Fitting a helical minibinder to a bacterial Nudix hydrolase domain

How does a small helical protein cover exposed aromatic rings and prolines while also satisfying the charged and polar groups around them? That is the problem posed by a loop-rich site on a bacterial Nudix hydrolase domain-containing protein.

The target sequence: MAKKSAGILLYRLKSSDIEILLVHPGGPFWAKRDPQAWSIPKGEYDAGEDAYSAALREFEEELGAPCPRAVPIDLGEIHYSSGKRLVAWAMAGDFDPHELRSNMFEMEWPPRSRRIQEFPEVDKAQWFAMAEARGKILPAQRPFLDRLAEQLRRGGHSAPR

The starting 92-residue minibinder: KYEEELEKAMKEGKISEAIKLIYDFAQEMLDKVVKNPPKTKEEYKKMRAEILKEAKKVAKKVKKNSKGKDAREYLKVLKIFTGFVLKALDQQ

Modelled complex:
Amino acid sequence: MAKKSAGILLYRLKSSDIEILLVHPGGPFWAKRDPQAWSIPKGEYDAGEDAYSAALREFEEELGAPCPRAVPIDLGEIHYSSGKRLVAWAMAGDFDPHELRSNMFEMEWPPRSRRIQEFPEVDKAQWFAMAEARGKILPAQRPFLDRLAEQLRRGGHSAPR
Amino acid sequence: KYEEELEKAMKEGKISEAIKLIYDFAQEMLDKVVKNPPKTKEEYKKMRAEILKEAKKVAKKVKKNSKGKDAREYLKVLKIFTGFVLKALDQQ
């Protein structure tokens, strides 16, 4: 059975903009990758775990702080070409990226050094305006941005996109 | 050419240079994934097989041109970086 992941699209409203919290993978392999390299906080879960509970757990594991409490917006599921699936909820809230506390991994770096270093699994968290987020986020996750925008607009409408 | 440089670095015991070349190989594979992501399950399977085939070629060169702890380190780095490429492919 294909692995499933669950994630949180944390958002906030600033002036007239929607801002999205995304995370960037750490370590030297990803250091030069910026466009189409950011993700919502997410992780895999086993069949015995509720997907929404897994999304909240993975948010805290990746960012080092519990997800803000809000009424969740169900963003449904996306499917990768691999057959893997990601389900997500949007949550209104705030997070200070300077408080990011990520799990660490080890590898030798730089090349030619013999120095084993620790790197965070998530090296950055950042707020992006919706337009910027579209260029930063993994393309397969872009539907979550569209669905969030539609849901927030439906606060005064009922028309789908 | 990348392959010839890697063989030379390994034979000359230039460990850091060999690791850098394995890093460059993996980055090249990632570039292919990002620039032309698979649109179907069939394209995904084809790209995955190609990445693994290329990684196997590098592994064979490592085993042919190095030994002992050097070979183990090169293979470990190759697995780690290939894993990052495959993870990126899985999320297209």
């Amino acid at each position: 059975m294909a692995k499933k992941s669950a994630g949180i699209l944390l958002y906030r409203l600033k002036s007239s903009d929607i801002e999205i919290l995304l995370v960037h993978p750490g370590g030297p392999f990803w250091a030069k990758r910026d466009p189409q390299a950011w993700s919502i906080p997410k992780g895999e879960y086993d069949a015995g775990e509720d997907a929404y509970s897994a999304a909240l757990r993975e948010f805290e594991e990746e960012l080092g702080a519990p997800c803000p409490r809000a009424v969740p917006i169900d963003l449904g599921e996306i499917h990768y070409s691999s057959g893997k699936r990601l389900v997500a909820w949007a949550m209104a809230g705030d997070f200070d990226p300077h408080e990011l506390r990520s799990n660490m991994f080890e590898m030798e770096w730089p090349p030619r050094s013999r120095r084993i270093q620790e790197f965070p699994e998530v090296d950055k968290a950042q707020w992006f305006a919706m337009a910027e987020a579209r260029g930063k986020i993994l393309p397969a996750q872009r539907p979550f941005l569209d669905r969030l925008a539609e849901q927030l607009r439906r606060g005064g409408h009922s028309a789908p996109r | 050419k990348y392959e010839e440089e890697l063989e030379k670095a390994m034979k000359e015991g230039k460990i850091s240079e060999a690791i850098k070349l394995i890093y460059d190989f993996a980055q090249e594979m990632l570039d292919k994934v990002v620039k032309n992501p698979p649109k179907t399950k069939e394209e995904y399977k084809k790209m995955r097989a190609e990445i693994l085939k290329e990684a196997k070629k590098v592994a064979k060169k490592v085993k042919k041109n190095s030994k002992g702890k050097d070979a183990r380190e090169y293979l470990k780095v190759l697995k780690i970086f290939t894993g990052f490429v495959l993870k990126a492919l899985d999320q297209q």

All structures and outcomes here are computed predictions, not laboratory measurements. Each trial makes several replacements in the template, the best design so far, and is compared with it. Residues belong to the binder unless marked as the target's.

Trial 1 makes Q27M, T40N and K41E, and predicted affinity falls. In helix 2, Q27 hydrogen bonds to target R33 and the backbone of target F29. Methionine still lies against that phenylalanine but forms none of these bonds, a plausible cost.

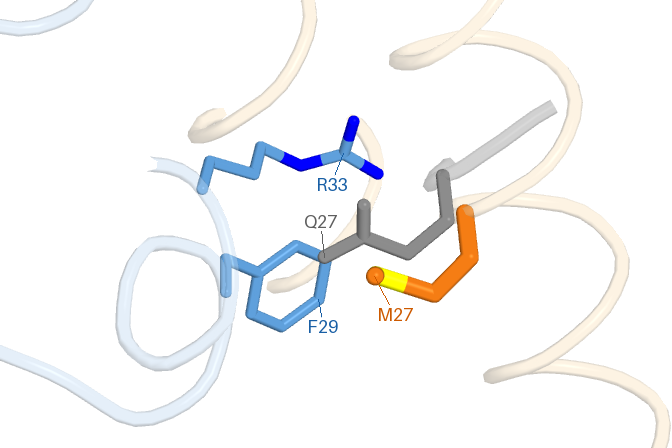
Q27M beside target F29 and R33, with the old side chain gray, the new one orange and target residues blue. These views use one predicted model apiece and draw its polar contacts as dashes; some don't hold up in repeat predictions, and the text doesn't count them.

Trial 2 combines Q27R, F84I, Q91R and Q92Y, leaving predicted affinity about level. R27 loses target F29 and I84 loses target W30, while R91 reaches that tryptophan and Y92 settles against target Q36, L138 and P139. Gains may offset losses, and the template stays.

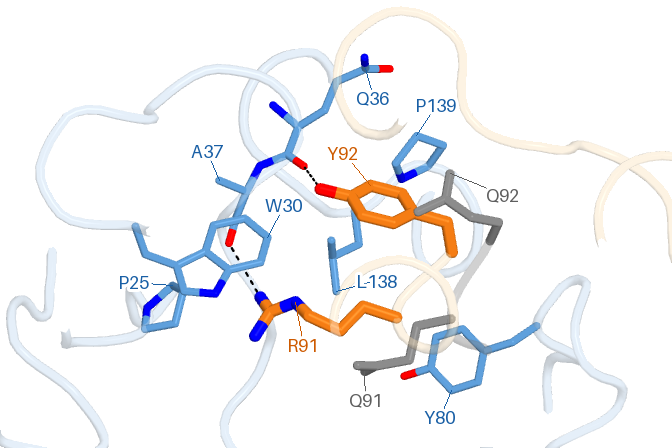
Q92Y and Q91R among target W30, Q36, L138 and P139.

With S16N, E17D and Q27F in trial 3, predicted affinity falls sharply. Like methionine, F27 touches target F29 without glutamine's hydrogen bonds. Positions 16 and 17 hardly engage the target, so the lost bonds are a likely contributor.

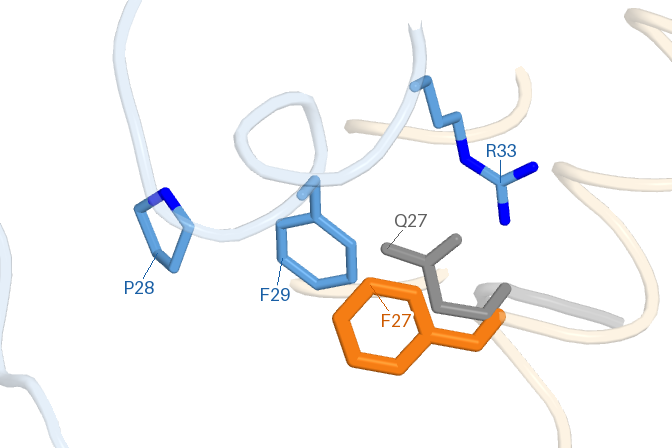
Q27F with target P28, F29 and R33.

Trial 4 brings Q27G, F81M and A88G, and predicted affinity falls steeply, with no reliable binding geometry. The replacements remove an amide and a ring that both meet target F29, and glycines may also loosen the helices.

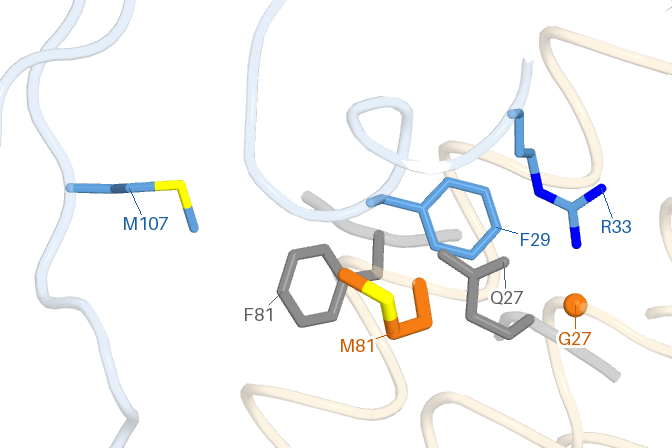
Q27G and F81M near target F29, R33 and M107.

V34W, E73N and V85F, in trial 5, produce a large fall in predicted affinity. W34 gains contact with target W30 and Q36, but F85 only grazes target F29, where valine packed, and Q27 stops packing there too. Disturbing that patch may outweigh the new contacts.

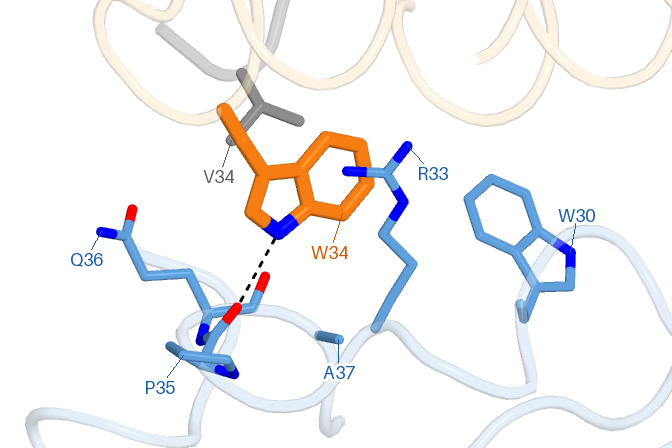
V34W beside target W30, P35 and Q36.

Trial 6 tries S16E, D31Q and P38N; predicted affinity falls far, and the binder cannot be placed with confidence. Neutral glutamine cannot reproduce D31's salt bridge to target R33, and replacing P38 may slacken the loop that meets target S81.

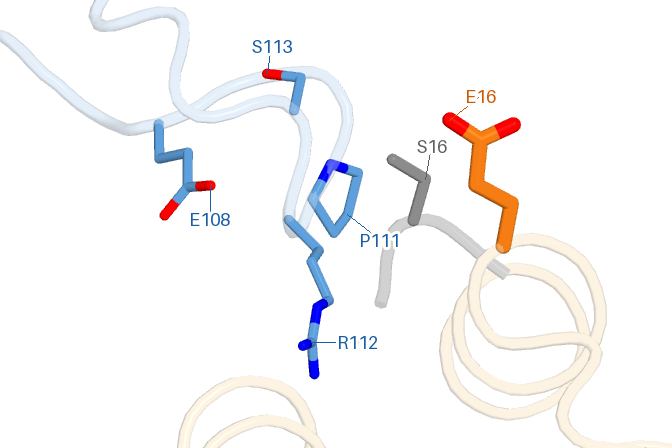
S16E near target P111 and R112.

After I19W, L30P, D90N and Q92E in trial 7, predicted affinity falls heavily, leaving no dependable pose. L30 rests against target F29, W30 and R33, and proline there probably distorts helix 2. N90 also lacks the charge that pairs with target K84.

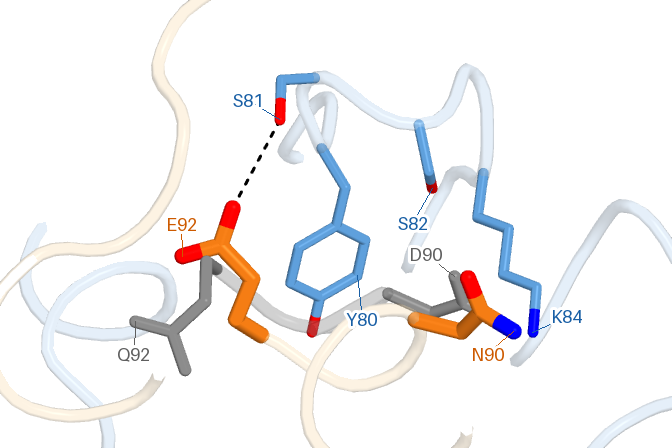
D90N and Q92E beside target S81, S82 and K84.

Trial 8 makes L6F, I22A and F84I, and predicted affinity rises. In helix 1, F6 meets target W109 and P111, flat surfaces that suit an aromatic ring, where leucine had no lasting contact. I84 keeps target F29 but releases target W30, and A22 stays off the interface. The binder shifts, bringing Y2 onto target G27, P28 and A31. Engaging helix 1 may explain the gain, though no replacement is tested alone. All three enter the template.

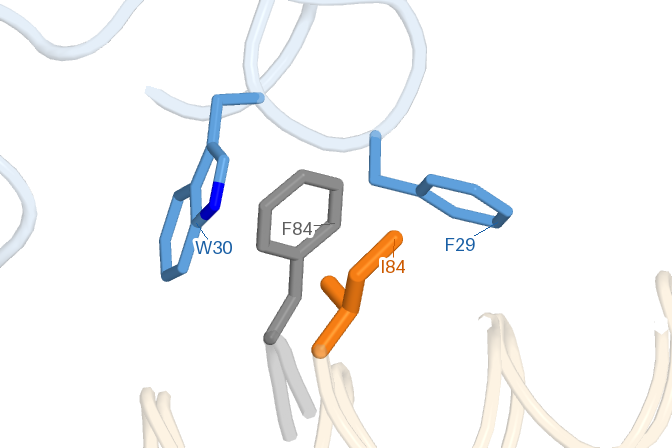
F84I with target F29 and W30.

With E3K, E73K, F81A and A88K in trial 9, predicted affinity falls sharply and the pose becomes uncertain. Lysines replace glutamates facing target K32 and R112, probably inviting repulsion. Alanine also removes the ring that lies against target F29, W109 and P111.

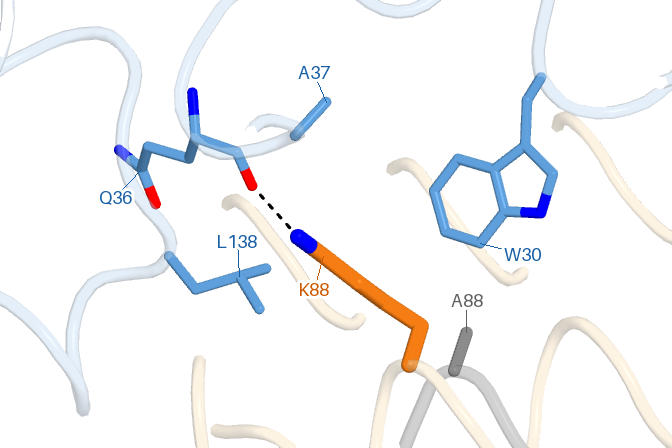
A88K near target W30, Q36 and L138.

Trial 10 introduces T40N, I80K and Q91D, and predicted affinity falls. K80 reaches target M107, and D91 trades packing against target Y80 for a salt bridge to target K84. The cost may lie elsewhere, as Y2 leaves target G27, P28 and A31.

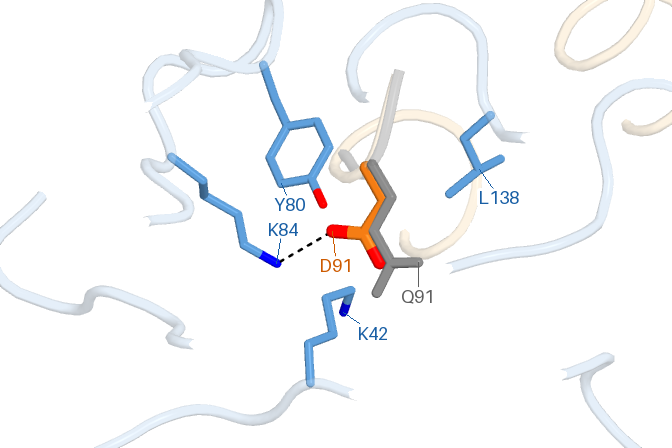
Q91D beside target Y80 and K84.

Y23A, P38N, T40R and E73F make up trial 11, where predicted affinity falls steeply and no convincing pose emerges. Likely costs are the loss of Y23's ring from target F29 and W109, and of E73's salt bridge to target R112.

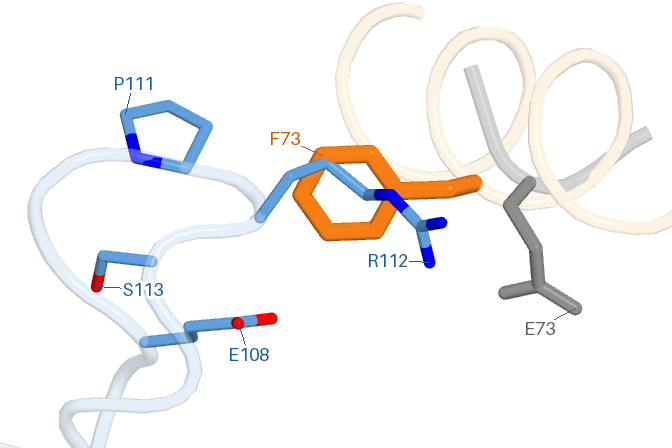
E73F, laid onto the template's pose, near target P111 and R112.

Trial 12 tests E3D, Q27W, P38H and T40L, giving a large fall in predicted affinity and no trustworthy placement. Bulky tryptophan may fit poorly where glutamine bonds to target R33, and the loop beside target S81 again loses its proline.

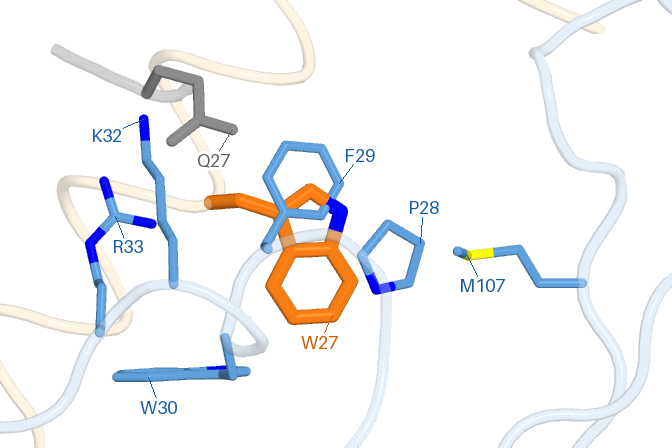
Q27W, laid onto the template's pose, beside target F29 and R33.

In trial 13, Y2L, L30Y and V77D make predicted affinity fall. L2 loses tyrosine's contacts with target A31 and W109, and charged D77 only brushes target P111, where valine packed. Y30 keeps leucine's partners, although Y23 and A26 come away from target F29. Poorer nonpolar packing is a reasonable explanation.

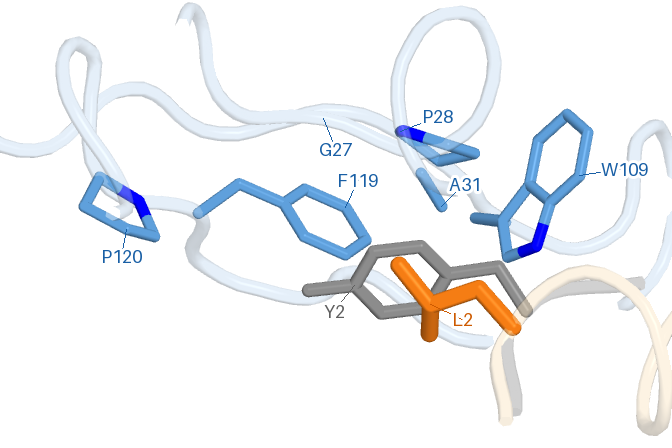
Y2L among target G27, P28, A31, W109 and F119.

Trial 14 combines Y23L, I80K, Q91M and Q92N, and predicted affinity rises. L23 retains target F29 and W109, suggesting that a ring is optional here, and M91 retains target Y80. K80 just grazes target M107, while N92 gains a backbone-to-backbone hydrogen bond with target S81 that may secure the binder's tail. The four join the template together.

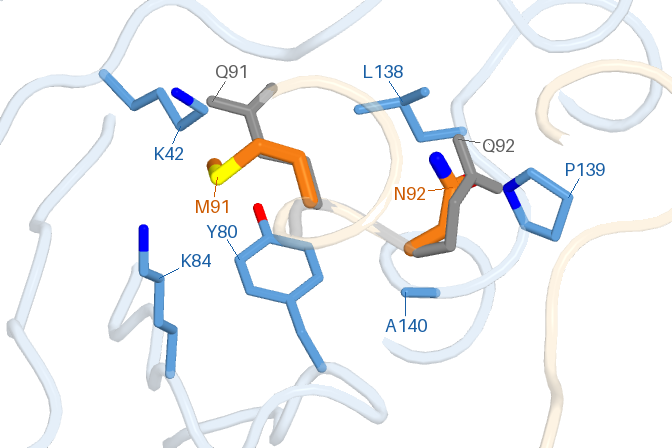
Q92N and Q91M near target Y80, L138 and P139.

With T40Y, I84L and D90Y in trial 15, predicted affinity falls far and the pose is unresolved. Tyrosine cannot supply D90's salt bridge to target K84 and may crowd target S82. Leucine's different branching could also fit less well against target F29.

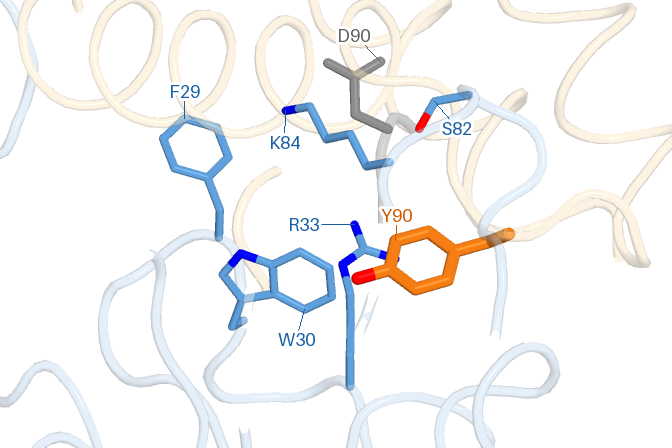
D90Y, laid onto the template's pose, with target S82 and K84.

Trial 16 makes Q27Y, V34L and P37W, and predicted affinity falls. Y27 gains target F29, L34 keeps target W30, and W37 spreads from target P139 onto target Q36 and L138. Glutamine's side-chain bond to target R33 disappears, but the contacts do not clearly explain the result.

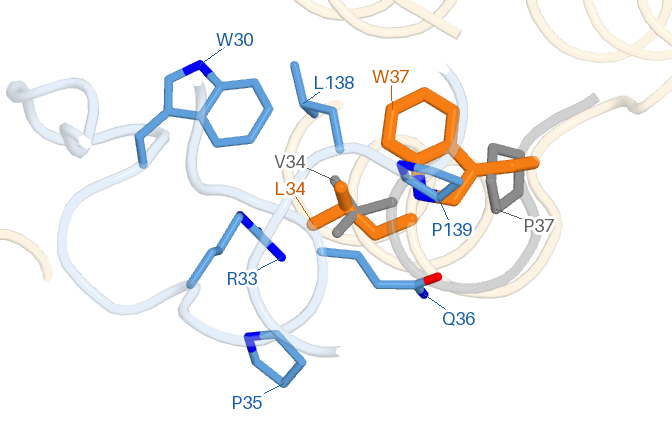
V34L and P37W beside target W30, Q36, L138 and P139.

A9W, L30G and K80Y follow in trial 17, and predicted affinity falls sharply. Glycine all but abandons leucine's contacts with target F29, W30 and R33, and may weaken the helix. New packing by W9 against target P110 and Y80 against target M107 apparently cannot compensate.

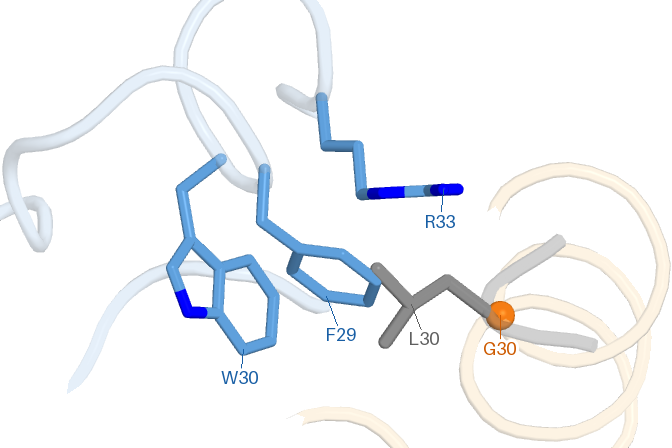
L30G with target F29, W30 and R33.

Trial 18 brings M10Y, V62I and M91D, and predicted affinity rises. D91 gives up target Y80 and takes over the salt bridge to target K84 from D90, while E5 gains target P110. Neither Y10 nor I62 holds a contact with the target, but they may act through the fold. Since D91 also appears in trial 10's fall, aspartate cannot take sole credit. All three are kept.

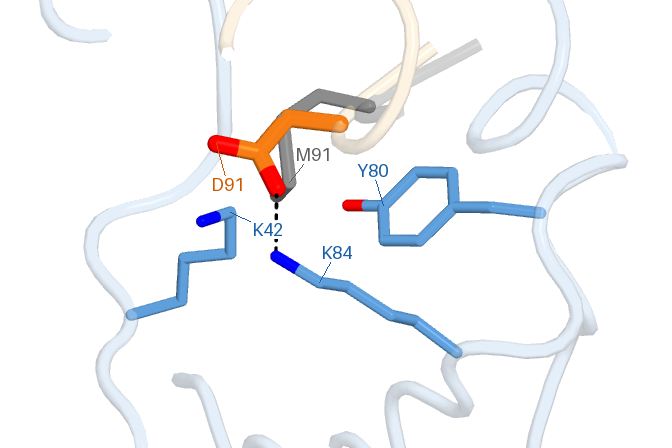
M91D beside target K42, Y80 and K84.

This design is the best overall, with predicted affinity far above the start and a confidently modelled interface. It carries L6F, M10Y, I22A, Y23L, V62I, I80K, F84I, Q91D and Q92N.

The final sequence: KYEEEFEKAYKEGKISEAIKLALDFAQEMLDKVVKNPPKTKEEYKKMRAEILKEAKKVAKKIKKNSKGKDAREYLKVLKKFTGIVLKALDDN

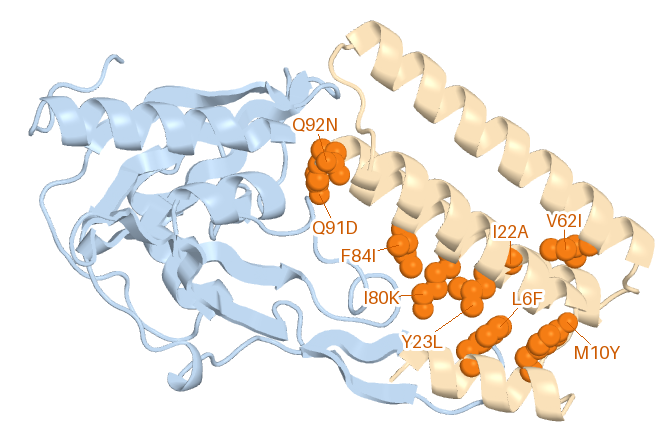
The final complex, with the target pale blue, the binder pale orange and side chains that differ from the start as orange spheres.

The predictions favor a binder that covers the target's aromatic and proline patches with well-fitted nonpolar groups. That means rings at positions 2 and 6 against target W109, leucine at 30 against target F29 and W30, and hydrophobic side chains at 23, 81 and 84 around target F29. At the rim they favor glutamine at 27 and an acid at 31 for target R33, and acids at 3, 73 and 90 or 91 for target K32, R112 and K84, respectively. Proline at 38 and a backbone hydrogen bond from the tail suit target S81.

Because the replacements come in groups, each preference is an inference. With that caution, the predictions argue against glycine or proline within the contacting helices, lysines in place of the rim's acids, and bulky rings at 27, 34, 37 or 85, even where they add contacts.